# Shaping a minibinder for a bacterial 7TM-DISM protein

The target is a bacterial protein containing a 7TM-DISM receptor extracellular domain, and the sequence used here may cover just one domain. The binder is a helical miniprotein of 93 residues.

Target sequence: MVTFHLFSLTLFLSLPLPIASRVEAAFLQNSPAILRELLPTQGTIPVSFPEPLSFADQLSPDQAFLVFGRIFSVFKTTEFITDPQLSALPGLPGGILKARWSFRNERTGNQYPFRVYFFIVPLRLPHSAGARGPRIAFKIVEIRAERL

Starting binder: SEELERRMYIFAAMMYAQLREQGVSEEEAHSLVILVLSYLLSISPEEQEEFFEEFEEAASGFDAAEIERLAEALRANGGFQERYAELQARLSQ

The target site combines a leucine-rich stretch near the N-terminus, loops around L86 and P93, and strands bearing P122, R124, I136 and F138. All structures and binding effects described here are computational predictions, not experimental results. Each design mutates the parent, meaning the best design so far.

## 1. Positions 38, 42 and 70

The binder changes S to I at position 38, S to V at 42 and L to F at 70. Both serines rest against target P93, while L70 has no consistent target contact.

The result is a far poorer predicted binder, with no reliable bound pose. Branched side chains may be too bulky beside P93.

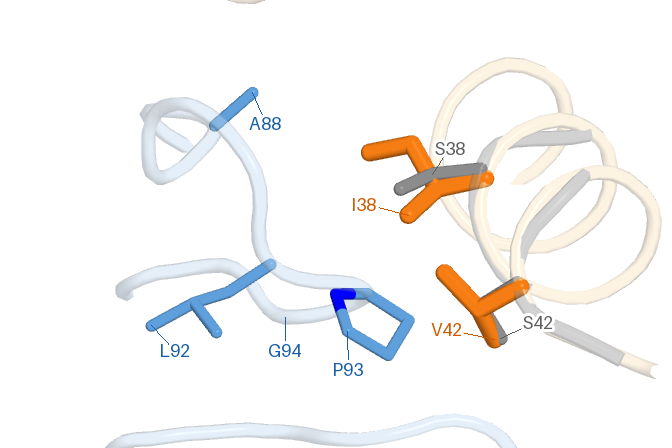
S to I at 38 and S to V at 42 on the parent's pose, with old side chains gray, new ones orange and target residues, including P93 and G94, blue. Dashes in these pictures mark polar contacts in a single prediction; the text follows the consensus of the predictions, so the two can differ.

## 2. Positions 21, 32 and 54

The mutations are E to D at position 21, L to Y at 32 and E to R at 54. E21 hydrogen-bonds to the target's L9 backbone, L32 touches F138, and E54 pairs with R124 and hydrogen-bonds to H127.

This design scores far below the parent and cannot be placed confidently. One likely cause is that a salt bridge gives way to facing positive charges.

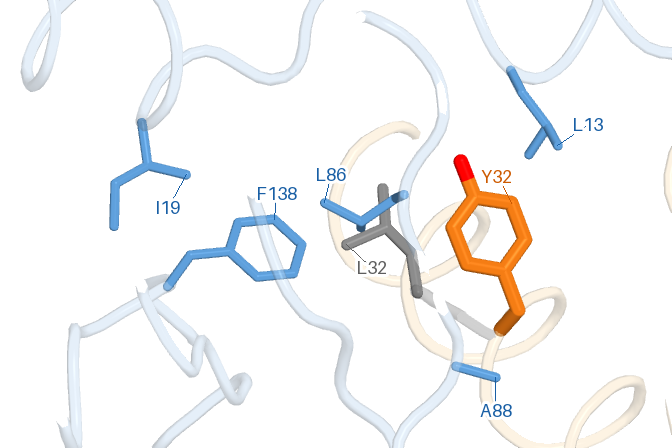
L to Y at 32, with target I19, L86 and F138.

## 3. Positions 27, 32 and 54

Here E to R at position 54 accompanies E to R at 27 and L to V at 32. The original residues meet target R124, Q85 and F138, respectively.

The set is predicted to be severely damaging, leaving the pose uncertain. Repulsion from R124 is again plausible, though valine may also fall short of F138.

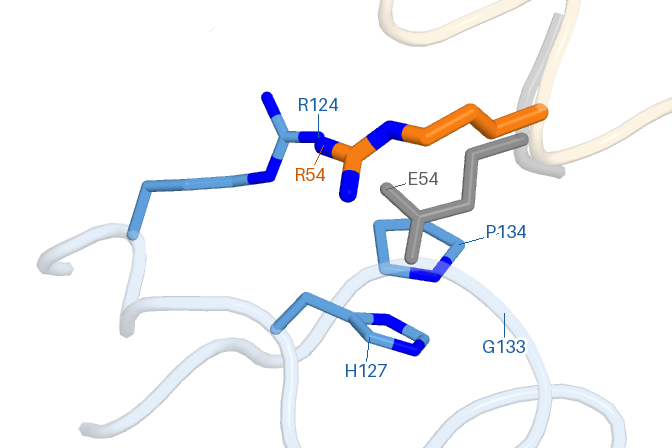
E to R at 54 on the parent's pose, near target R124 and H127.

## 4. Positions 39, 51 and 58

This design changes Y to Q at position 39, F to Y at 51 and A to W at 58. Y39 lies on target P122, F51 covers R124, P134 and I136, and the A58 backbone hydrogen-bonds to R132.

It scores far below the parent, and no dependable complex emerges. Added polarity may suit this mostly nonpolar patch badly, and tryptophan may crowd the loop.

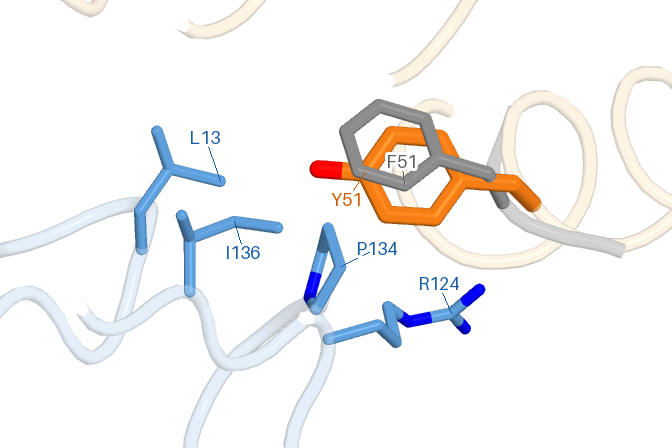
F to Y at 51 on the parent's pose, beside target R124, P134 and I136.

## 5. Positions 17, 35 and 83

The mutations are A to Q at position 17, L to I at 35 and R to Q at 83. L35, on helix 2, contacts target G94, P122 and F138. A17 only grazes target L9, as R83 does Q85 and L86.

This is a better predicted binder and becomes the parent. Q17 now rests on L9, while I35 keeps G94 and P122 and exchanges F138 for L86 and G95. Q83 stays peripheral. Isoleucine branches nearer the backbone and may fit the glycine surface better, although no mutation can be credited alone.

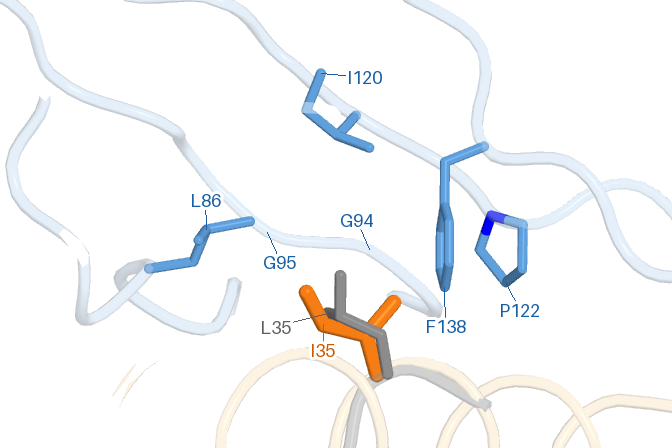
L to I at 35, among target L86, G94, G95, P122 and F138.

## 6. Positions 39, 51 and 62

Next come Y to R at position 39, F to I at 51 and F to V at 62. Y39 meets target P122, F51 sits by P134 and I136, and F62 touches S8, L9 and F12.

Together they are predicted to be highly damaging, with no trustworthy pose. Losing these aromatic rings probably removes broad packing surfaces.

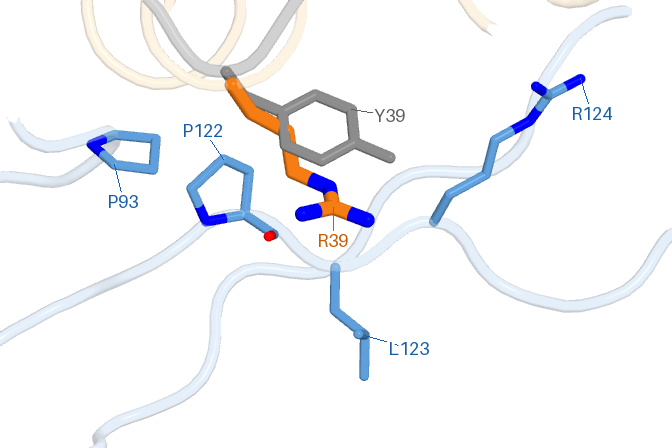
Y to R at 39 on the parent's pose, near target P93, P122 and R124.

## 7. Positions 18, 21 and 35

The binder changes Q to A at position 18, E to Q at 21 and I to V at 35. Q18 hydrogen-bonds to the target's L13 backbone, E21 touches L9, and I35 spans L86, G94, G95 and P122.

The design scores far below the parent. A18 touches L15 but loses the hydrogen bond, Q21 bonds to the L6 backbone, and V35 trades L86 and G95 for F138. The shorter side chains may leave the interface underfilled.

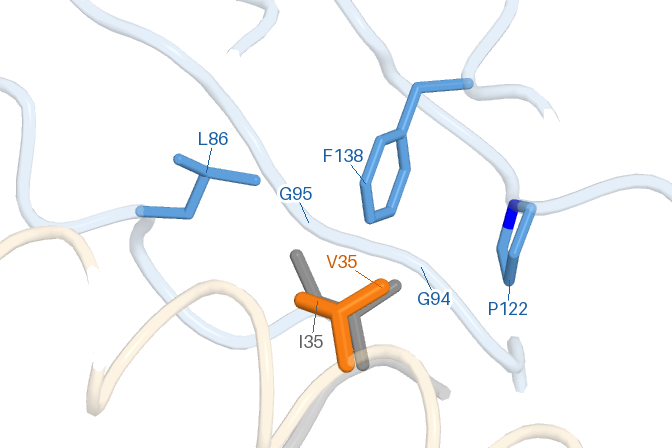
I to V at 35, with target L86, G94, G95, P122 and F138.

## 8. Positions 36, 50 and 58

The mutations are V to T at position 36, E to Y at 50 and A to W at 58. V36 contacts target I136 and F138, E50 brushes R124, and A58 meets R132.

A much poorer predicted binder results, its placement unresolved. Threonine may bury a hydroxyl against nonpolar residues, and tryptophan may again be too large.

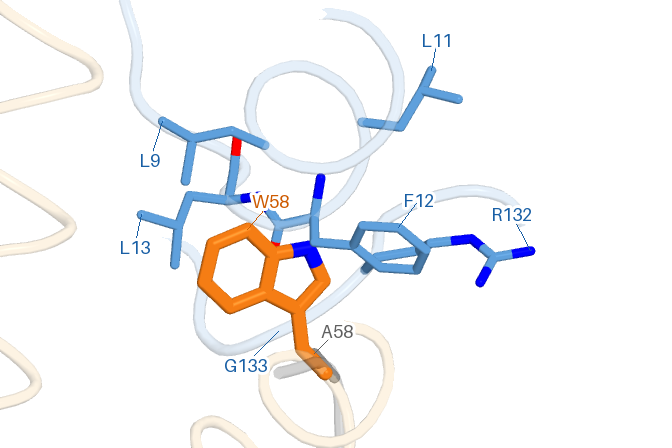
A to W at 58 on the parent's pose, near target L9, F12 and R132.

## 9. Positions 14, 27 and 31

This design changes M to I at position 14, E to S at 27 and S to Q at 31. M14 skims target L9, E27 touches P84, and S31 hydrogen-bonds to the L86 backbone.

It scores below the parent. I14 remains marginal, S27 hydrogen-bonds to Q85 and Q31 keeps the L86 bond. However, binder E28 loses its backbone bond to P84, and I35 loses L86 and G95. The longer glutamine may nudge helix 2 away.

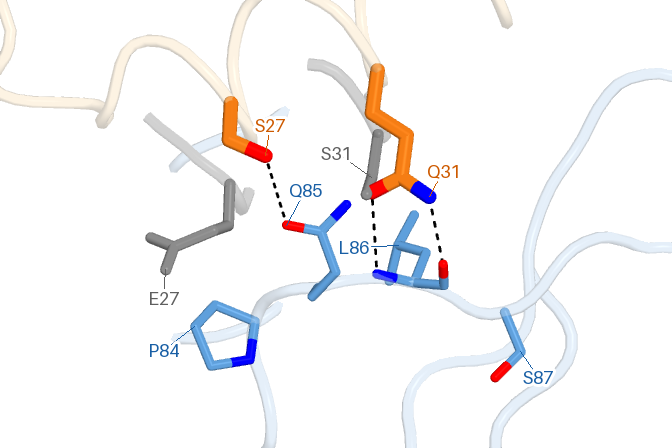
S to Q at 31 and E to S at 27, along target P84, Q85 and L86.

## 10. Positions 24, 27 and 33

The mutations are V to A at position 24, E to A at 27 and V to T at 33. V24 touches target P18, E27 touches P84, and V33 has no regular target partner.

The combination is predicted to be advantageous and becomes the parent. A24 keeps P18, and A27 meets P84 and Q85. Binder L19 gains target L17 and P18, and Q22 also reaches P18, although E54 loses its bond to H127. Smaller side chains may let the target loops settle closer, but their separate effects are unknown.

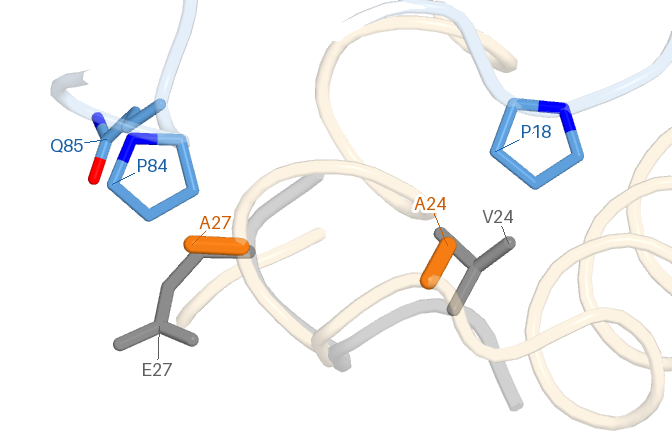
E to A at 27 and V to A at 24, with target P18, P84 and Q85.

## 11. Positions 34, 39 and 79

The binder changes I to A at position 34, Y to M at 39 and G to S at 79. Of these, only Y39 steadily contacts the target, at P93 and P122.

The design scores far below the parent and lacks a convincing pose. Aromatic rings stack well on prolines, which methionine may not reproduce. The other mutations could affect the binder's fold.

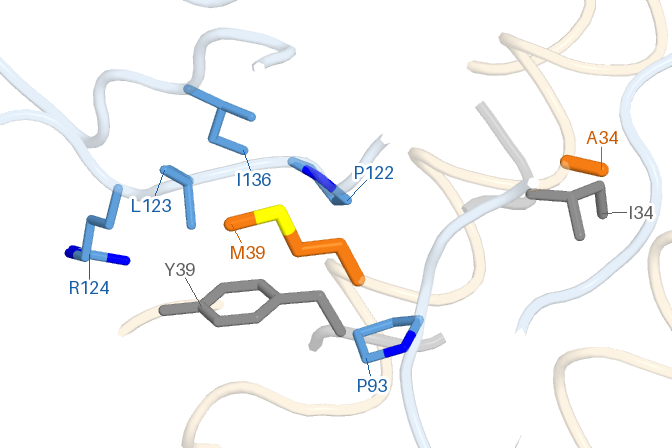
Y to M at 39 and I to A at 34, with target P93, P122 and I136.

## 12. Positions 21, 22 and 58

Here the mutations are E to F at position 21, Q to Y at 22 and A to M at 58. E21 bonds to the target's L9 backbone, Q22 bonds to T10 and touches L17 and P18, and A58 meets R132.

They are predicted to be very damaging. F21 swaps the backbone bond for contact with L6, and Y22 keeps only its T10 bond. M58 adds S8, L9 and F12. The extra bulk may displace the target's N-terminal stretch.

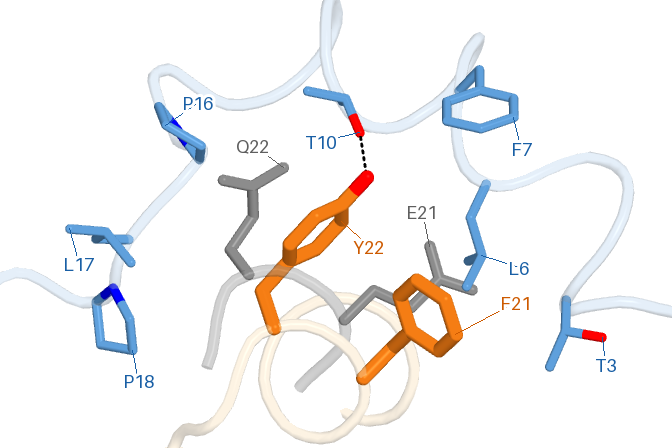
Q to Y at 22 and E to F at 21, near target L6, T10, L17 and P18.

## 13. Positions 14, 24 and 28

This design changes M to T at position 14, A to M at 24 and E to F at 28. M14 touches target L9 and L13, A24 touches P18, and E28 hydrogen-bonds to the backbones of I19, A20 and P84.

It is a far poorer predicted binder. T14 shifts to F12 and M24 keeps P18. F28 contacts A20, P84, L86 and L97 but makes none of glutamate's hydrogen bonds, a loss that nonpolar packing probably cannot repay.

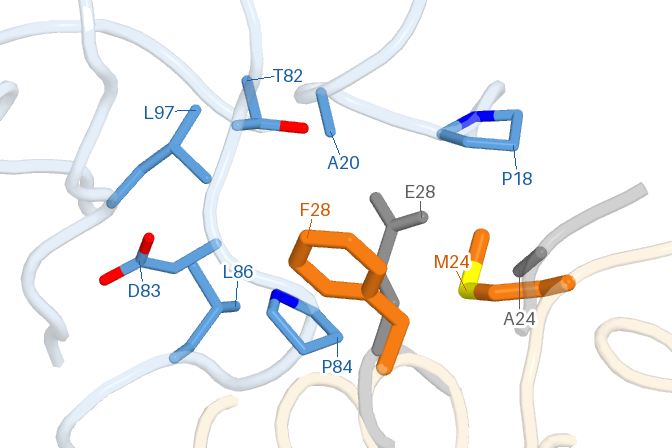
E to F at 28 and A to M at 24, among target P18, A20, P84 and L86.

## 14. Positions 39, 54 and 62

The mutations are Y to Q at position 39, E to K at 54 and F to H at 62. Y39 rests on target P93 and P122, E54 pairs with R124, and F62 touches L9.

Scoring far below the parent, this design has no well-defined pose. Lysine may repel R124 while the other mutations weaken nonpolar packing.

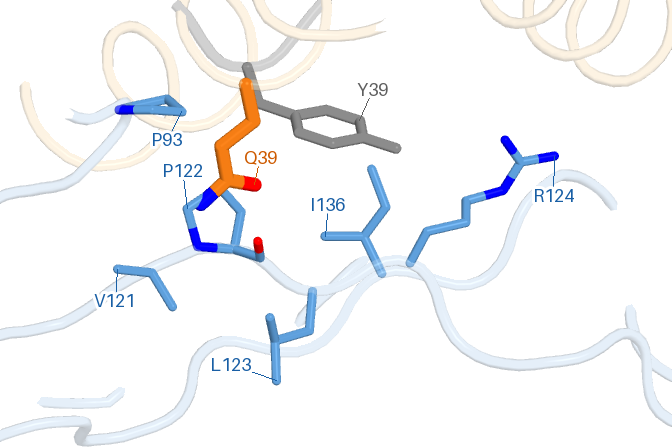
Y to Q at 39 on the parent's pose, beside target P93 and P122.

## 15. Positions 11, 50 and 66

The binder changes F to M at position 11, E to M at 50 and E to D at 66. F11 touches target L15, E66 touches L6, and E50 has no lasting target contact.

The set is predicted to be tolerated, scoring about level with the parent, which is retained. Neither methionine engages the target steadily, and D66 moves to F7. These positions probably contribute little.

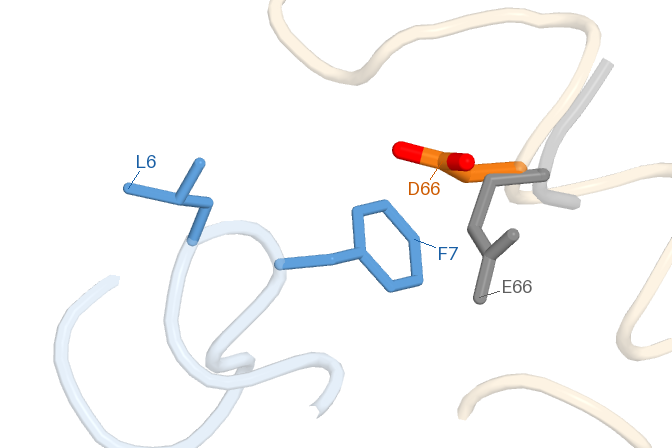
E to D at 66, with target L6 and F7.

## 16. Positions 18, 31 and 62

This design changes Q to L at position 18, S to M at 31 and F to V at 62. Q18 and S31 hydrogen-bond to the target backbone at L15 and L86, respectively, and F62 touches L9.

It is a much poorer predicted binder. L18 and M31 still touch the target but lose those bonds, V62 disengages, and binder A27 loses P84 and Q85. The polar side chains probably help hold the target loops in register.

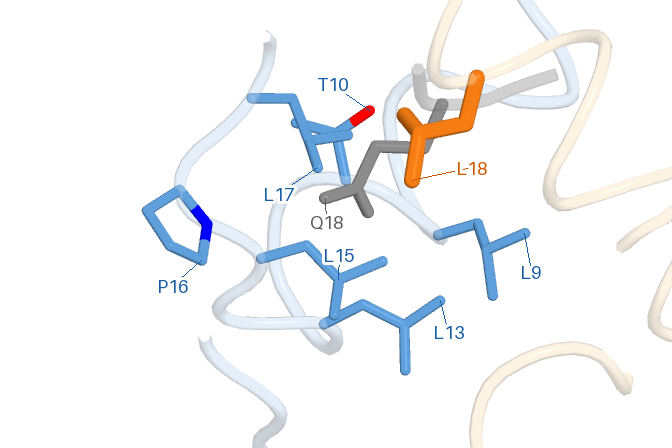
Q to L at 18, near target T10, L13 and L15.

## 17. Positions 51, 54 and 62

The mutations are F to Q at position 51, E to S at 54 and F to T at 62. F51 covers target P134 and I136, E54 forms the R124 salt bridge, and F62 meets L9.

The changes are predicted to be strongly damaging, and no credible pose appears. Losing aromatic packing and charge pairing together may release helix 3 from the target.

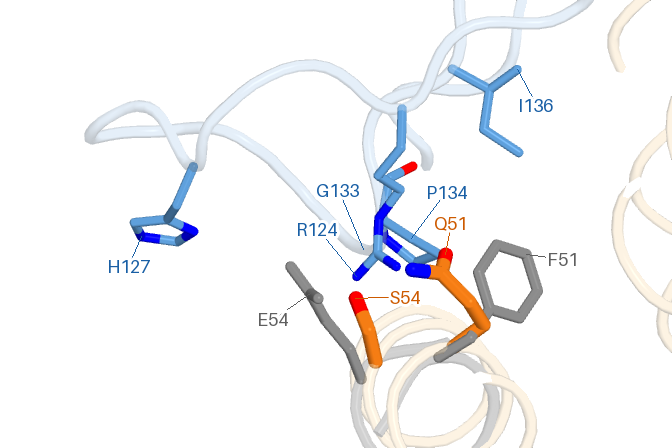
E to S at 54 and F to Q at 51 on the parent's pose, with target R124, P134 and I136.

## What this target wants

Design 10 is the best overall, scoring far above the start with a confidently predicted interface. It carries Q17, I35 and Q83 from design 5, plus A24, A27 and T33.

Final binder: SEELERRMYIFAAMMYQQLREQGASEAEAHSLTIIVLSYLLSISPEEQEEFFEEFEEAASGFDAAEIERLAEALRANGGFQEQYAELQARLSQ

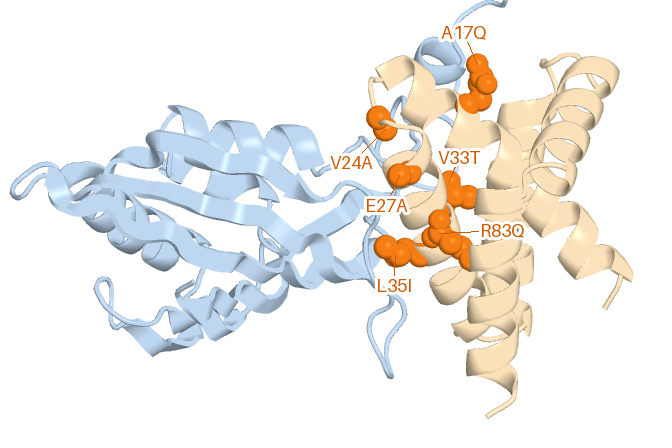
The final complex, with the target pale blue, the binder pale orange and side chains that differ from the start as orange spheres.

Because mutations come in groups, preferences at single positions are inferences. The predictions favor a nonpolar center on binder helix 2, with L32, I35 and V36 against the target surface formed by L86, G94, P122, I136 and F138. They also favor aromatic rings: binder Y39 on target P93 and P122, F51 on P134 and I136, and F62 on L9.

Around this packing, the favored binder uses Q18, E21, E28 and S31 to hydrogen-bond to the target backbone, and acidic E54 to pair with target R124. Small residues appear to suit binder positions 24, 27, 31, 38, 42 and 58.

The predictions argue against a positive charge at 54, removing the rings at 39, 51 or 62, adding bulk beside the target loops, and trading hydrogen bonds to the target backbone for extra nonpolar contact.